Changing a nanobody against a phage ABA sandwich domain-containing protein

Target, a bacterial phage ABA sandwich domain-containing protein: MKIQATRKQYIPTWVNADILEELWKVNHSFYVESWVGEPRIGWFAYDIPDVRTGFHTADMYLKEIDGKLTVGFINGRHRTRWLLSKSLNFLPVGLEDSHFEKACEIGLAVARVLGHEEIEL

Starting nanobody, numbered sequentially along the chain: QVQLVESGGGLVQAGGTLKLSCAASGSTIIFNGMAWYRQAPGKQRELVASITSAGFTYYADSVKGRFTISKDNAENTLYLRMNSLKPEDTAVYYCKAARLRRGRNTSYWGQGTQVTVSS

Predicted structure:
């Protein structure tokens, strides 16, 4: 399915699942440990009725809590947990554009999502 | 077919050192990331250390300053040097390699090597 941004300045980015998990755990109040049940209809685009033709990315940014680097979300922490539950090594998130360089330096961001790239879910 | 083979596990006394190796056979595929995981009996598998193709490293808090991950690209071999070993480090250690190509995720796992740290 296509990978689609949901917010201006949050650019689709391939992130390392293991590093995301470890950084996200630091943000206890926003950390989602698990997802149970069906993914929500609003996480997808349906250009064909009943067919998931696109995935709407979360809006993620880097932050610090007590001097420790972590991530935060404007929206999409539950869809991010759902992606993590699929044992993906790399998952697409909308990353705050100004944080891309820092995310690469810490190994969180691997690459921008290219316009022809899709995700199989 | 890519195969990952771990070696270098064994029995060691607390405070000791081990060096784990993970050789990728069957191809010269460049992985986007490689990692060491461990699983102790009755516990969930946990990330120990990871390294990206660009050489950036990440370590779990429990091993920082004691463990060093490295990769030999010429031999396509991943290493984990474990210093100041503790009984809590006792686990089966797994090598993982990950490839992202055209938006497709592929994982490769080794069979594991036992590390036992006695007090």
């Amino acid at each position: 399915m296509k990978i689609q941004a949901t917010r201006k300045q949050y650019i689709p980015t391939w992130v390392n699942a293991d590093i995301l998990e470890e950084l996200w755990k630091v943000n206890h109040s926003f950390y989602v440990e698990s997802w149970v049940g069906e993914p929500r209809i609003g996480w997808f685009a349906y250009d064909i009725p009943d067919v998931r033709t696109g995935f709407h990315t979360a809006d993620m940014y880097l932050k610090e809590i007590d001097g420790k680097l972590t991530v935060g979300f404007i929206n999409g922490r539950h869809r991010t947990r759902w992606l993590l539950s699929k044992s993906l090594n790399f998952l697409p998130v909308g990353l705050e554009d100004s944080h891309f360089e820092k995310a690469c330096e810490i190994g969180l961001a691997v690459a921008r999502v290219l316009g022809h790239e899709e995700i199989e879910l | 077919q890519v195969q990952l083979v771990e070696s270098g596990g064994g029995l060691v006394q607390a405070g000791g050192t081990l060096k784990l190796s993970c050789a990728a056979s069957g191809s010269t595929i460049i992985f986007n990331g490689m990692a060491w995981y461990r699983q102790a009996p009755g516990k969930q598998r946990e990330l120990v250390a990871s390294i990206t193709s660009a050489g950036f490293t990440y370590y779990a808090d429990s091993v920082k300053g004691r463990f060093t991950i490295s990769k030999d690209n010429a031999e396509n071999t991943l290493y984990l040097r474990m210093n100041s070993l503790k009984p809590e480090d006792t686990a089966v250690y797994y090598c993982k390699a990950a490839r992202l190509r055209r938006g497709r995720n592929t994982s490769y796992w080794g069979q594991g090597t036992q590390v036992t740290v006695s007090s």

All structures and binding effects described here are predicted by computation, and none has been measured.

How does F56V/A98T rate as a change to the starting binder?

Result: Harmful, the prediction says. Originally, Phe56 in CDR2 lies against the target's Glu105, Ile106 and Gly107, and Ala98 in CDR3 against its Asn89 and Phe90. The mutant cannot be placed reliably on the target. Both new side chains branch close to the backbone and may fit awkwardly, but neither can be blamed alone. The starting design remains the incumbent.

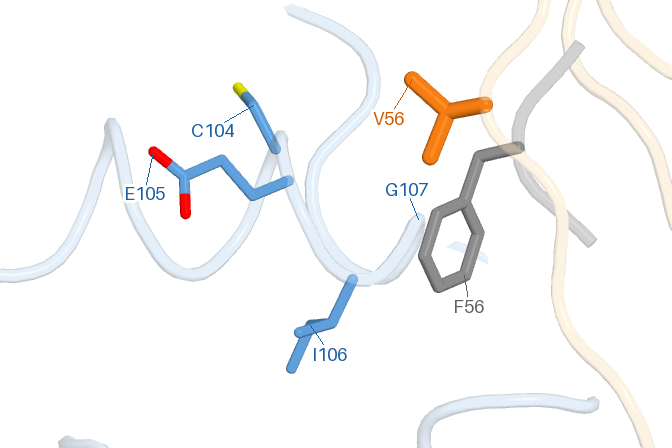
F56V beside target residues Cys104 to Gly107, with the old side chain gray, the new one orange and the target's residues blue. Dashes in these pictures mark polar contacts in a single prediction; only those that persist from model to model count as bonds in the text.

Could you tell me whether F56G improves affinity for the target?

Result: Yes, predicted affinity improves greatly. With the phenyl ring gone, Gly56 only grazes the target's Cys104, Glu105 and Gly107, but other binder residues gain. Thr52 settles against Gly107, Thr57 forms a backbone-to-backbone hydrogen bond with Glu105, and Asp61 makes a salt bridge with the target's Lys68. The ring probably held CDR2 away from a surface that its backbone can now reach. This mutant becomes the incumbent.

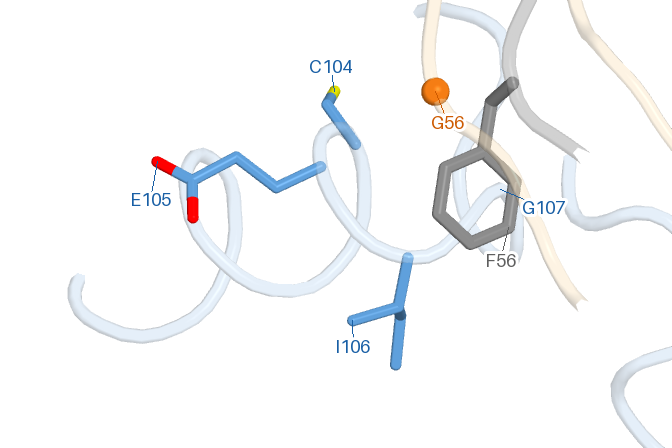
F56G beside the target's Cys104, Glu105, Ile106 and Gly107.

Does N105Q hurt the incumbent's binding?

Result: No, it is predicted to help. Asn105 in CDR3 rests against the target's Leu88, Asn89 and Phe90 and hydrogen-bonds to the backbone of the last two. Gln105 keeps those bonds and still rests against Leu88 and Phe90. No new partner explains the gain, though the extra methylene may let the amide reach the backbone more comfortably. The change is kept.

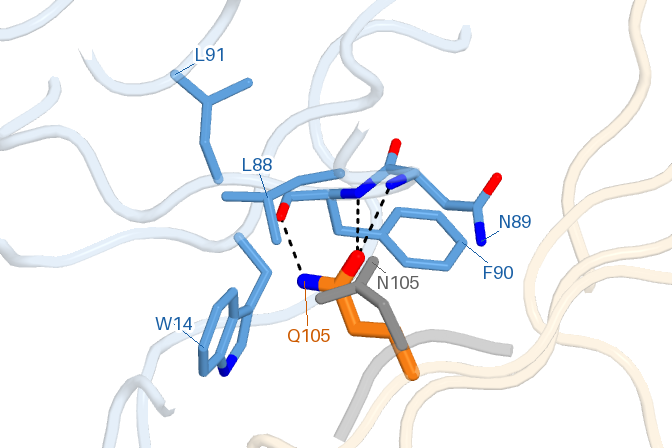
N105Q with the target's Trp14 and Leu88 to Leu91.

How does G103I rate as a change to binding?

Result: Harmful, by prediction. Gly103 in CDR3 lightly brushes the target's Trp14, Glu117 and Glu118, whereas Ile103 only brushes Glu120. The large hydrophobic side chain finds nothing to nestle against in this acidic neighborhood, and it may deny the loop a shape that glycine allows. The incumbent stays.

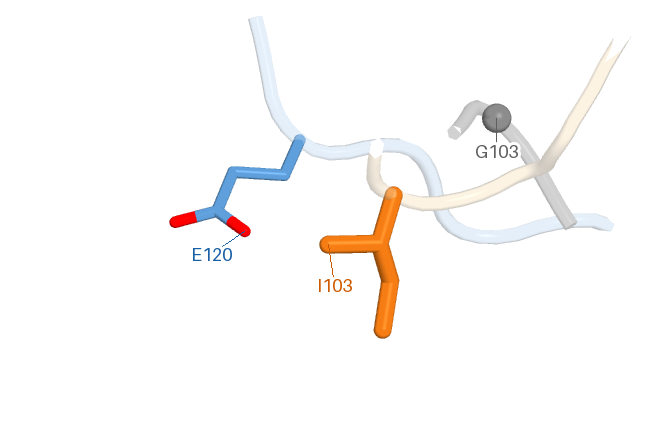
G103I near the target's Glu120, with the old binder laid onto the new pose.

Would S50G improve the binder's affinity?

Result: No, predicted affinity drops sharply. Ser50 in CDR2 has only a faint contact with the target's Ile19. Gly50 instead has a faint one with the target's Ile48, and the binder's Asp61 loses its salt bridge to Lys68. The switch of neighbors suggests that the binder sits differently, perhaps because a side chain here helps support its binding face. The change is dropped.

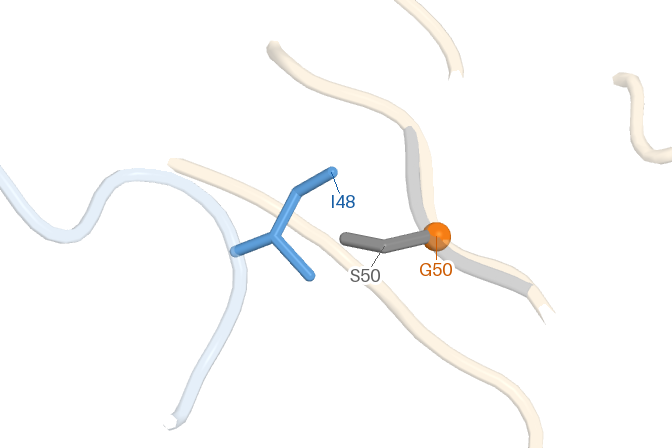
S50G near the target's Ile48, with the old binder laid onto the new pose.

Does G33A hurt binding?

Result: No, the model says it helps. Gly33 in CDR1 hardly reaches the target's Phe90, while Ala33 sits against it. The added methyl probably fills a small gap beside the aromatic ring, burying hydrophobic surface with little bulk. This mutant takes over as the incumbent.

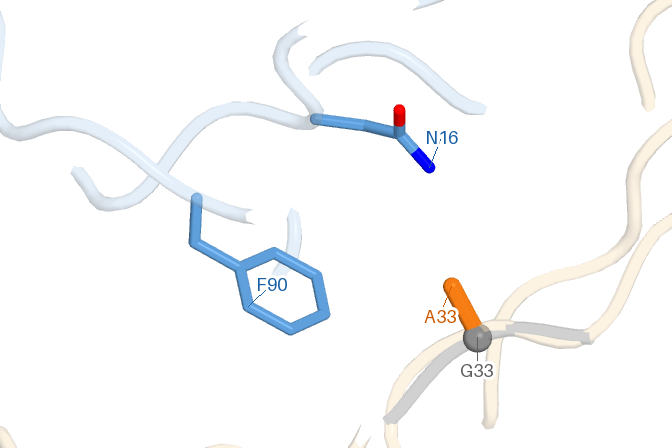
G33A with the target's Asn16 and Phe90.

How does N32L rate as a change to binding?

Result: Neutral, as far as the prediction goes. Asn32 in CDR1 lies against the target's Phe90 and Val110, and so does Leu32. Elsewhere, the binder's Ser107 loses its hydrogen bond to Asn89. Leucine might seem the better match for two hydrophobic partners, but it brings no net gain, and Asn32 stays.

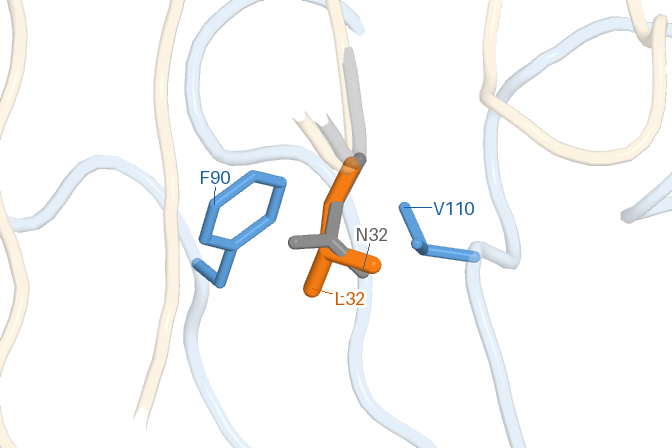
N32L with the target's Phe90 and Val110.

Could you say whether T57A improves affinity?

Result: No, predicted affinity is steady. Thr57 in CDR2 hydrogen-bonds to the target's Glu105 through the backbones of both residues, and Ala57 does the same. That bond needs neither the hydroxyl nor the methyl of threonine, which likely explains the indifference. The incumbent is unchanged.

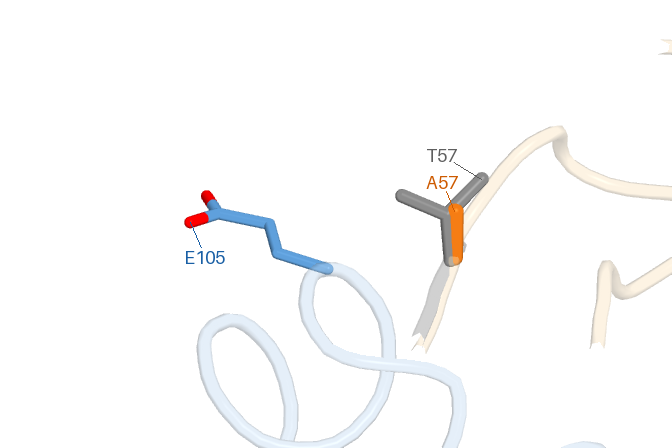
T57A beside the target's Glu105.

Does R102S hurt binding?

Result: No, modelled binding is essentially unchanged. Arg102 in CDR3 skims the target's His116, Glu117 and Glu118, and Ser102 still skims the two glutamates. Although arginine is positive and these neighbors are negative, it forms no salt bridge with them, so there seems to be little to lose. The incumbent keeps Arg102.

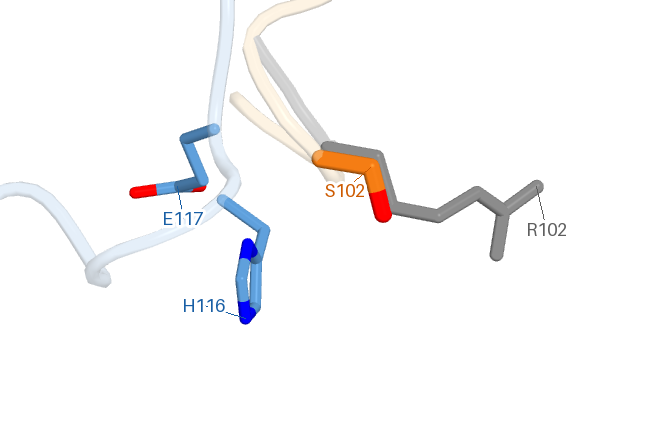
R102S near the target's His116 and Glu117.

How does K96N/R102G rate as a change to binding?

Result: Beneficial, according to the prediction. Lys96 in CDR3 has a salt bridge to the target's Asp18 and a hydrogen bond to its Asn89, while Asn96 retains only a slight contact with Asn89. Gly102 skims Glu117 and Glu118 as arginine did, but leaves His116. The binder's Tyr58 also comes away from the target's Glu22.

These losses do not explain an improvement. Lysine may be costly to bury, or glycine may ease the turn of the loop, but neither change is tested alone. Both pass into the new incumbent.

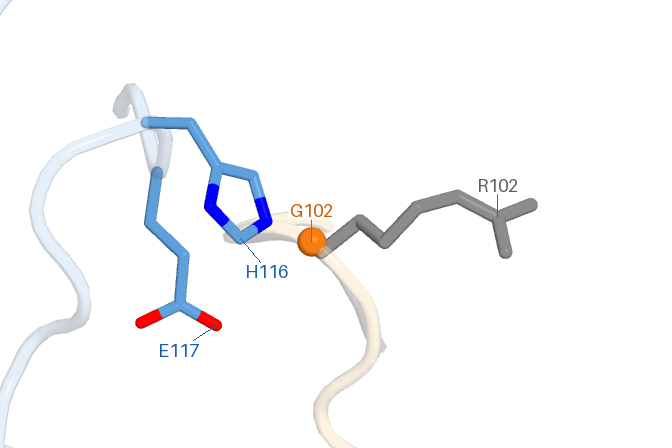
R102G, one change of the pair, near the target's His116 and Glu117.

Would S50D/G103V improve affinity?

Result: No, predicted affinity falls steeply. In the incumbent, Ser50 is just within reach of the target's Asn16 and Ile19, and Gly103 of its Trp14, Glu117 and Glu118. The mutant has no dependable placement. Aspartate may bring an unpaired charge up against Ile19, and valine may restrict CDR3 as isoleucine seemed to, but their effects cannot be separated. Neither is kept.

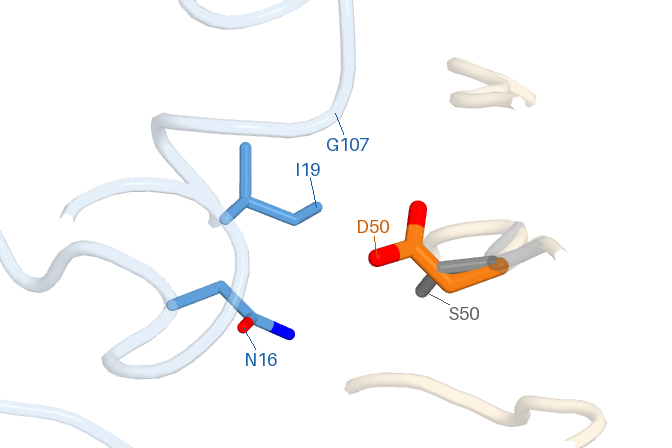
S50D with the target's Asn16, Ile19 and Gly107, the mutant laid onto the earlier design's pose.

Does G56T hurt binding?

Result: Yes, it is predicted to hurt badly. Where Gly56 grazes the target's Cys104, Glu105 and Gly107, Thr56 presses against Glu105. The binder's Thr52 loses Gly107, and Thr57 loses its backbone bond to Glu105. Both contacts appeared when Phe56 was removed, which supports the inference that a side chain here obstructs the close approach of CDR2. Gly56 stays.

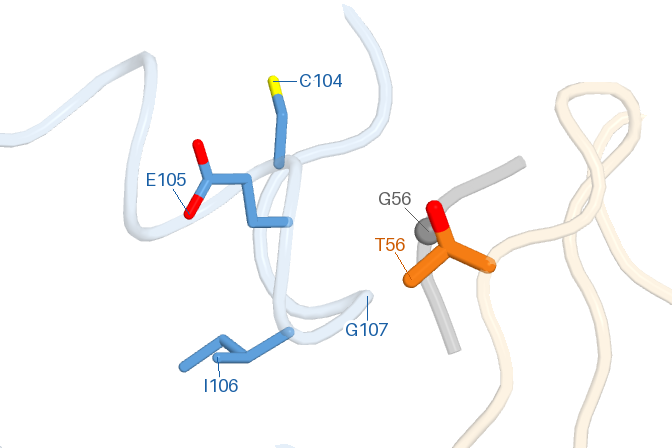
G56T beside target residues Cys104 to Gly107.

How does N96P rate as a change to binding?

Result: Very harmful, the model indicates. Asn96 has only its slight contact with the target's Asn89, yet with Pro96 no credible complex emerges. Proline lacks a backbone amide hydrogen and restricts the chain, so it probably distorts the strand leading into CDR3. The incumbent stands.

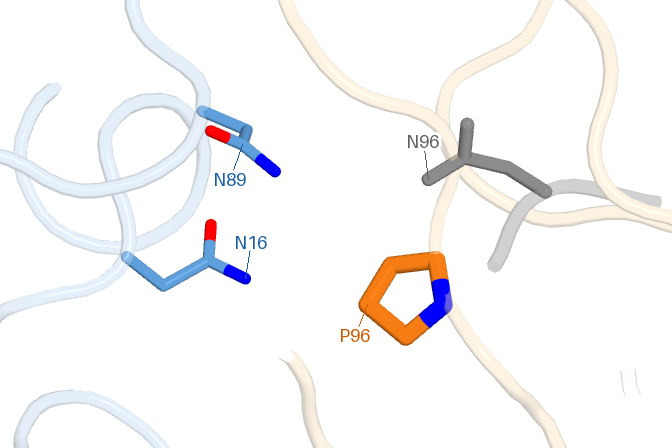
N96P with the target's Asn16 and Asn89.

Could you tell me whether G56D/Y58H improves affinity?

Result: No, computed affinity drops a long way. In the incumbent's CDR2, Gly56 lies close to the target's Cys104, Glu105 and Gly107, and Tyr58 leans on its Ile19. Neither Asp56 nor His58 holds a consistent contact. The binder shifts, pulling Asn32 off the target's Phe90 and the framework residues Tyr37 and Leu47 off its Asp18.

Aspartate could crowd and repel Glu105, and histidine offers Ile19 a smaller, more polar ring. Either or both may be responsible, and both are discarded.

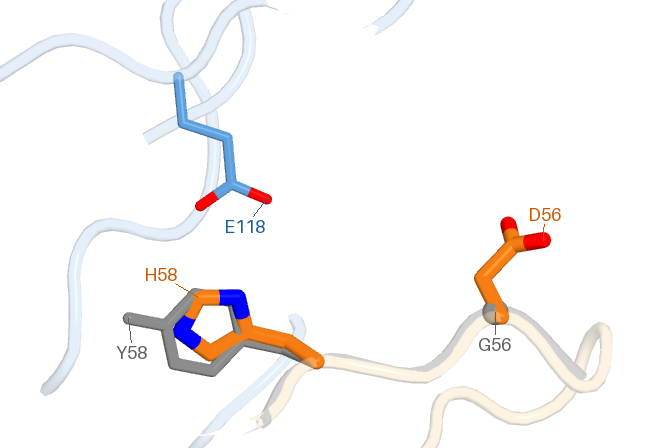
G56D/Y58H with the target's Glu118, the old binder laid onto the new pose.

Does R104Y hurt binding?

Result: No, predicted binding is about the same. Arg104 in CDR3 forms a salt bridge with the target's Glu120, and Tyr104 lies against that same residue. The ring's contact may make up for the lost charge pair, or the pair may be worth little in competition with water. Arg104 is retained.

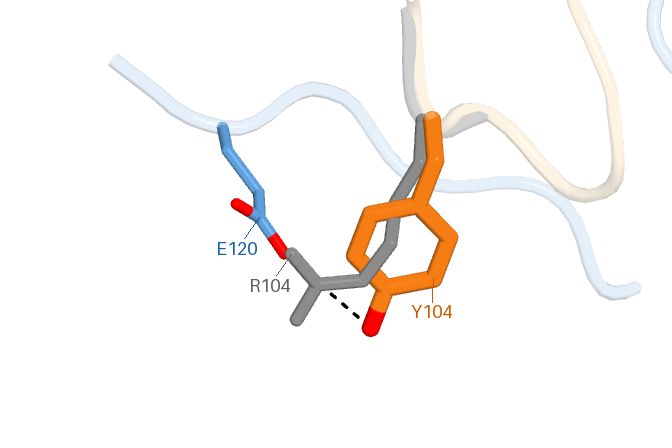
R104Y beside the target's Glu120.

How does S50V rate as a change to binding?

Result: Neutral, in the model. Ser50 only just meets the target's Asn16 and Ile19, while Val50 makes fuller contact with Ile19, to no net advantage. Since valine is tolerated and glycine is not, this position seems to need a small side chain rather than serine's hydroxyl in particular. The incumbent keeps Ser50.

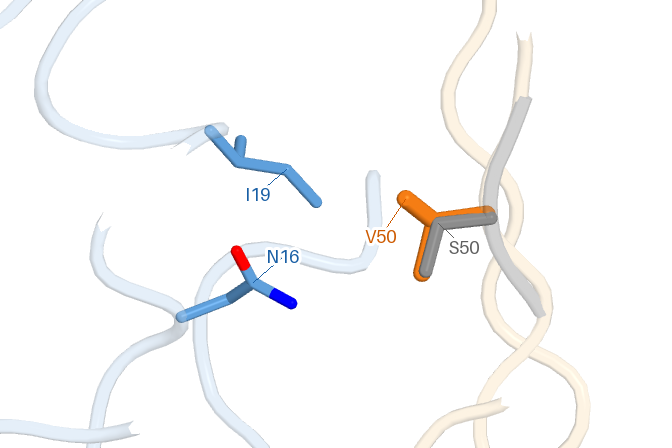
S50V with the target's Asn16 and Ile19.

Would T57K/G102A improve affinity?

Result: No, the expected affinity holds level. Lys57 preserves Thr57's backbone bond to the target's Glu105 but adds no salt bridge, despite its opposite charge. Ala102 skims Glu117 and Glu118 much as Gly102 does. Both positions appear tolerant, in line with the earlier single changes, and neither change is adopted.

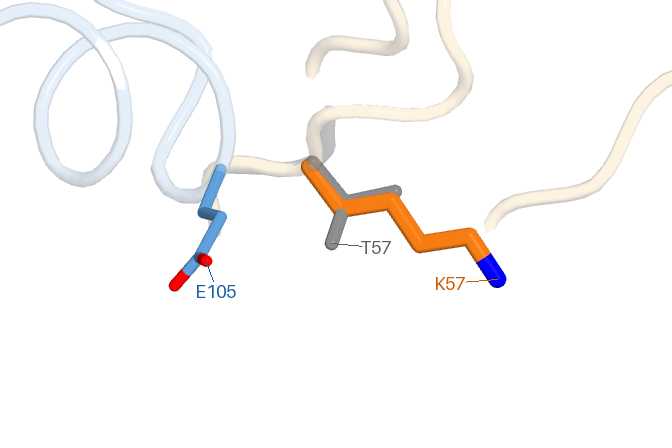
T57K, one change of the pair, beside the target's Glu105.

Does N32D hurt binding?

Result: No, binding is predicted to stay much as it was. Asn32 rests on the target's Phe90, whereas Asp32 makes only glancing contact with Phe90 and Val110. With leucine and aspartate both tolerated, the chemistry of this side chain seems to matter little. The incumbent stays.

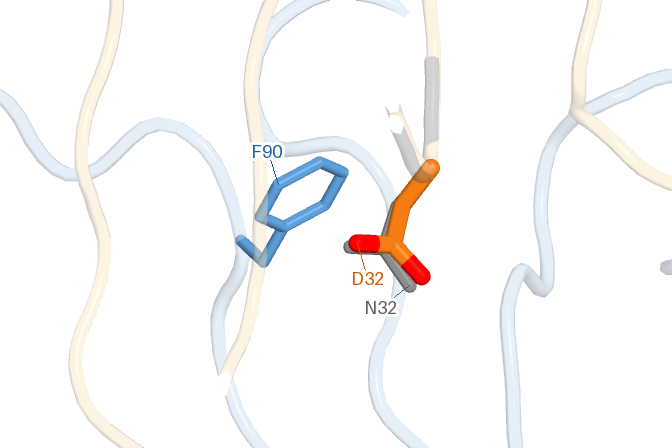
N32D beside the target's Phe90.

The best design overall is this incumbent, G33A/F56G/K96N/R102G/N105Q. Its interface is modelled with confidence, and its predicted binding is far better than that of the starting nanobody.

Its sequence: QVQLVESGGGLVQAGGTLKLSCAASGSTIIFNAMAWYRQAPGKQRELVASITSAGGTYYADSVKGRFTISKDNAENTLYLRMNSLKPEDTAVYYCNAARLRGGRQTSYWGQGTQVTVSS

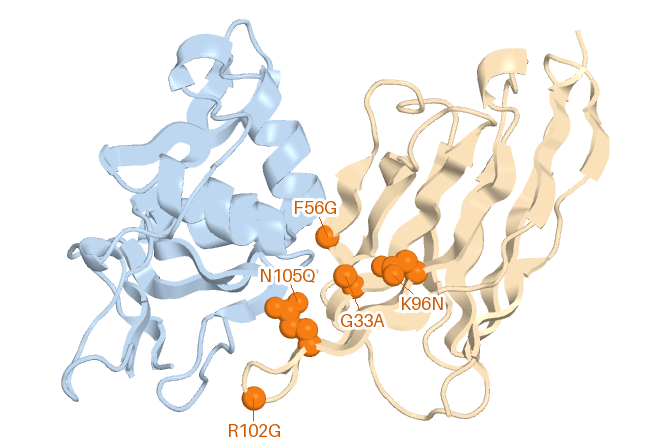
The whole final complex, with the target pale blue, the binder pale orange and the side chains that differ from the start as orange spheres.

What does this target want from a binder? The predictions favor a close fit around its Phe90, supplied by the binder's Asn32, Ala33, Ala98, Leu100 and Gln105, with Leu100 also covering the target's Trp14. They prefer a methyl to glycine at binder position 33, and glutamine to asparagine at 105, where the amide bonds to the backbone of the target's Asn89 and Phe90.

At the target's Glu105 to Gly107 they favor room for the binder's backbone. Glycine at 56 appears to let Thr52 and the backbone of residue 57 make contact. Nearby, binder position 50 does best with a small uncharged side chain, serine or valine. Tyr58 covers the target's Ile19, and Tyr37 and Leu47 meet its Asp18, though none of these three is tested alone.

The predictions place little weight on the salt bridges tested: Asn96 with Gly102 is preferred to the original basic pair, and tyrosine can stand in for Arg104. Binder positions 32, 57 and 102 accept varied side chains. What the predictions advise against is a side chain at 56, glycine at 50, proline at 96 and a branched hydrophobic residue at 103, with aspartate at 50 also suspect, though it is seen only in a pair.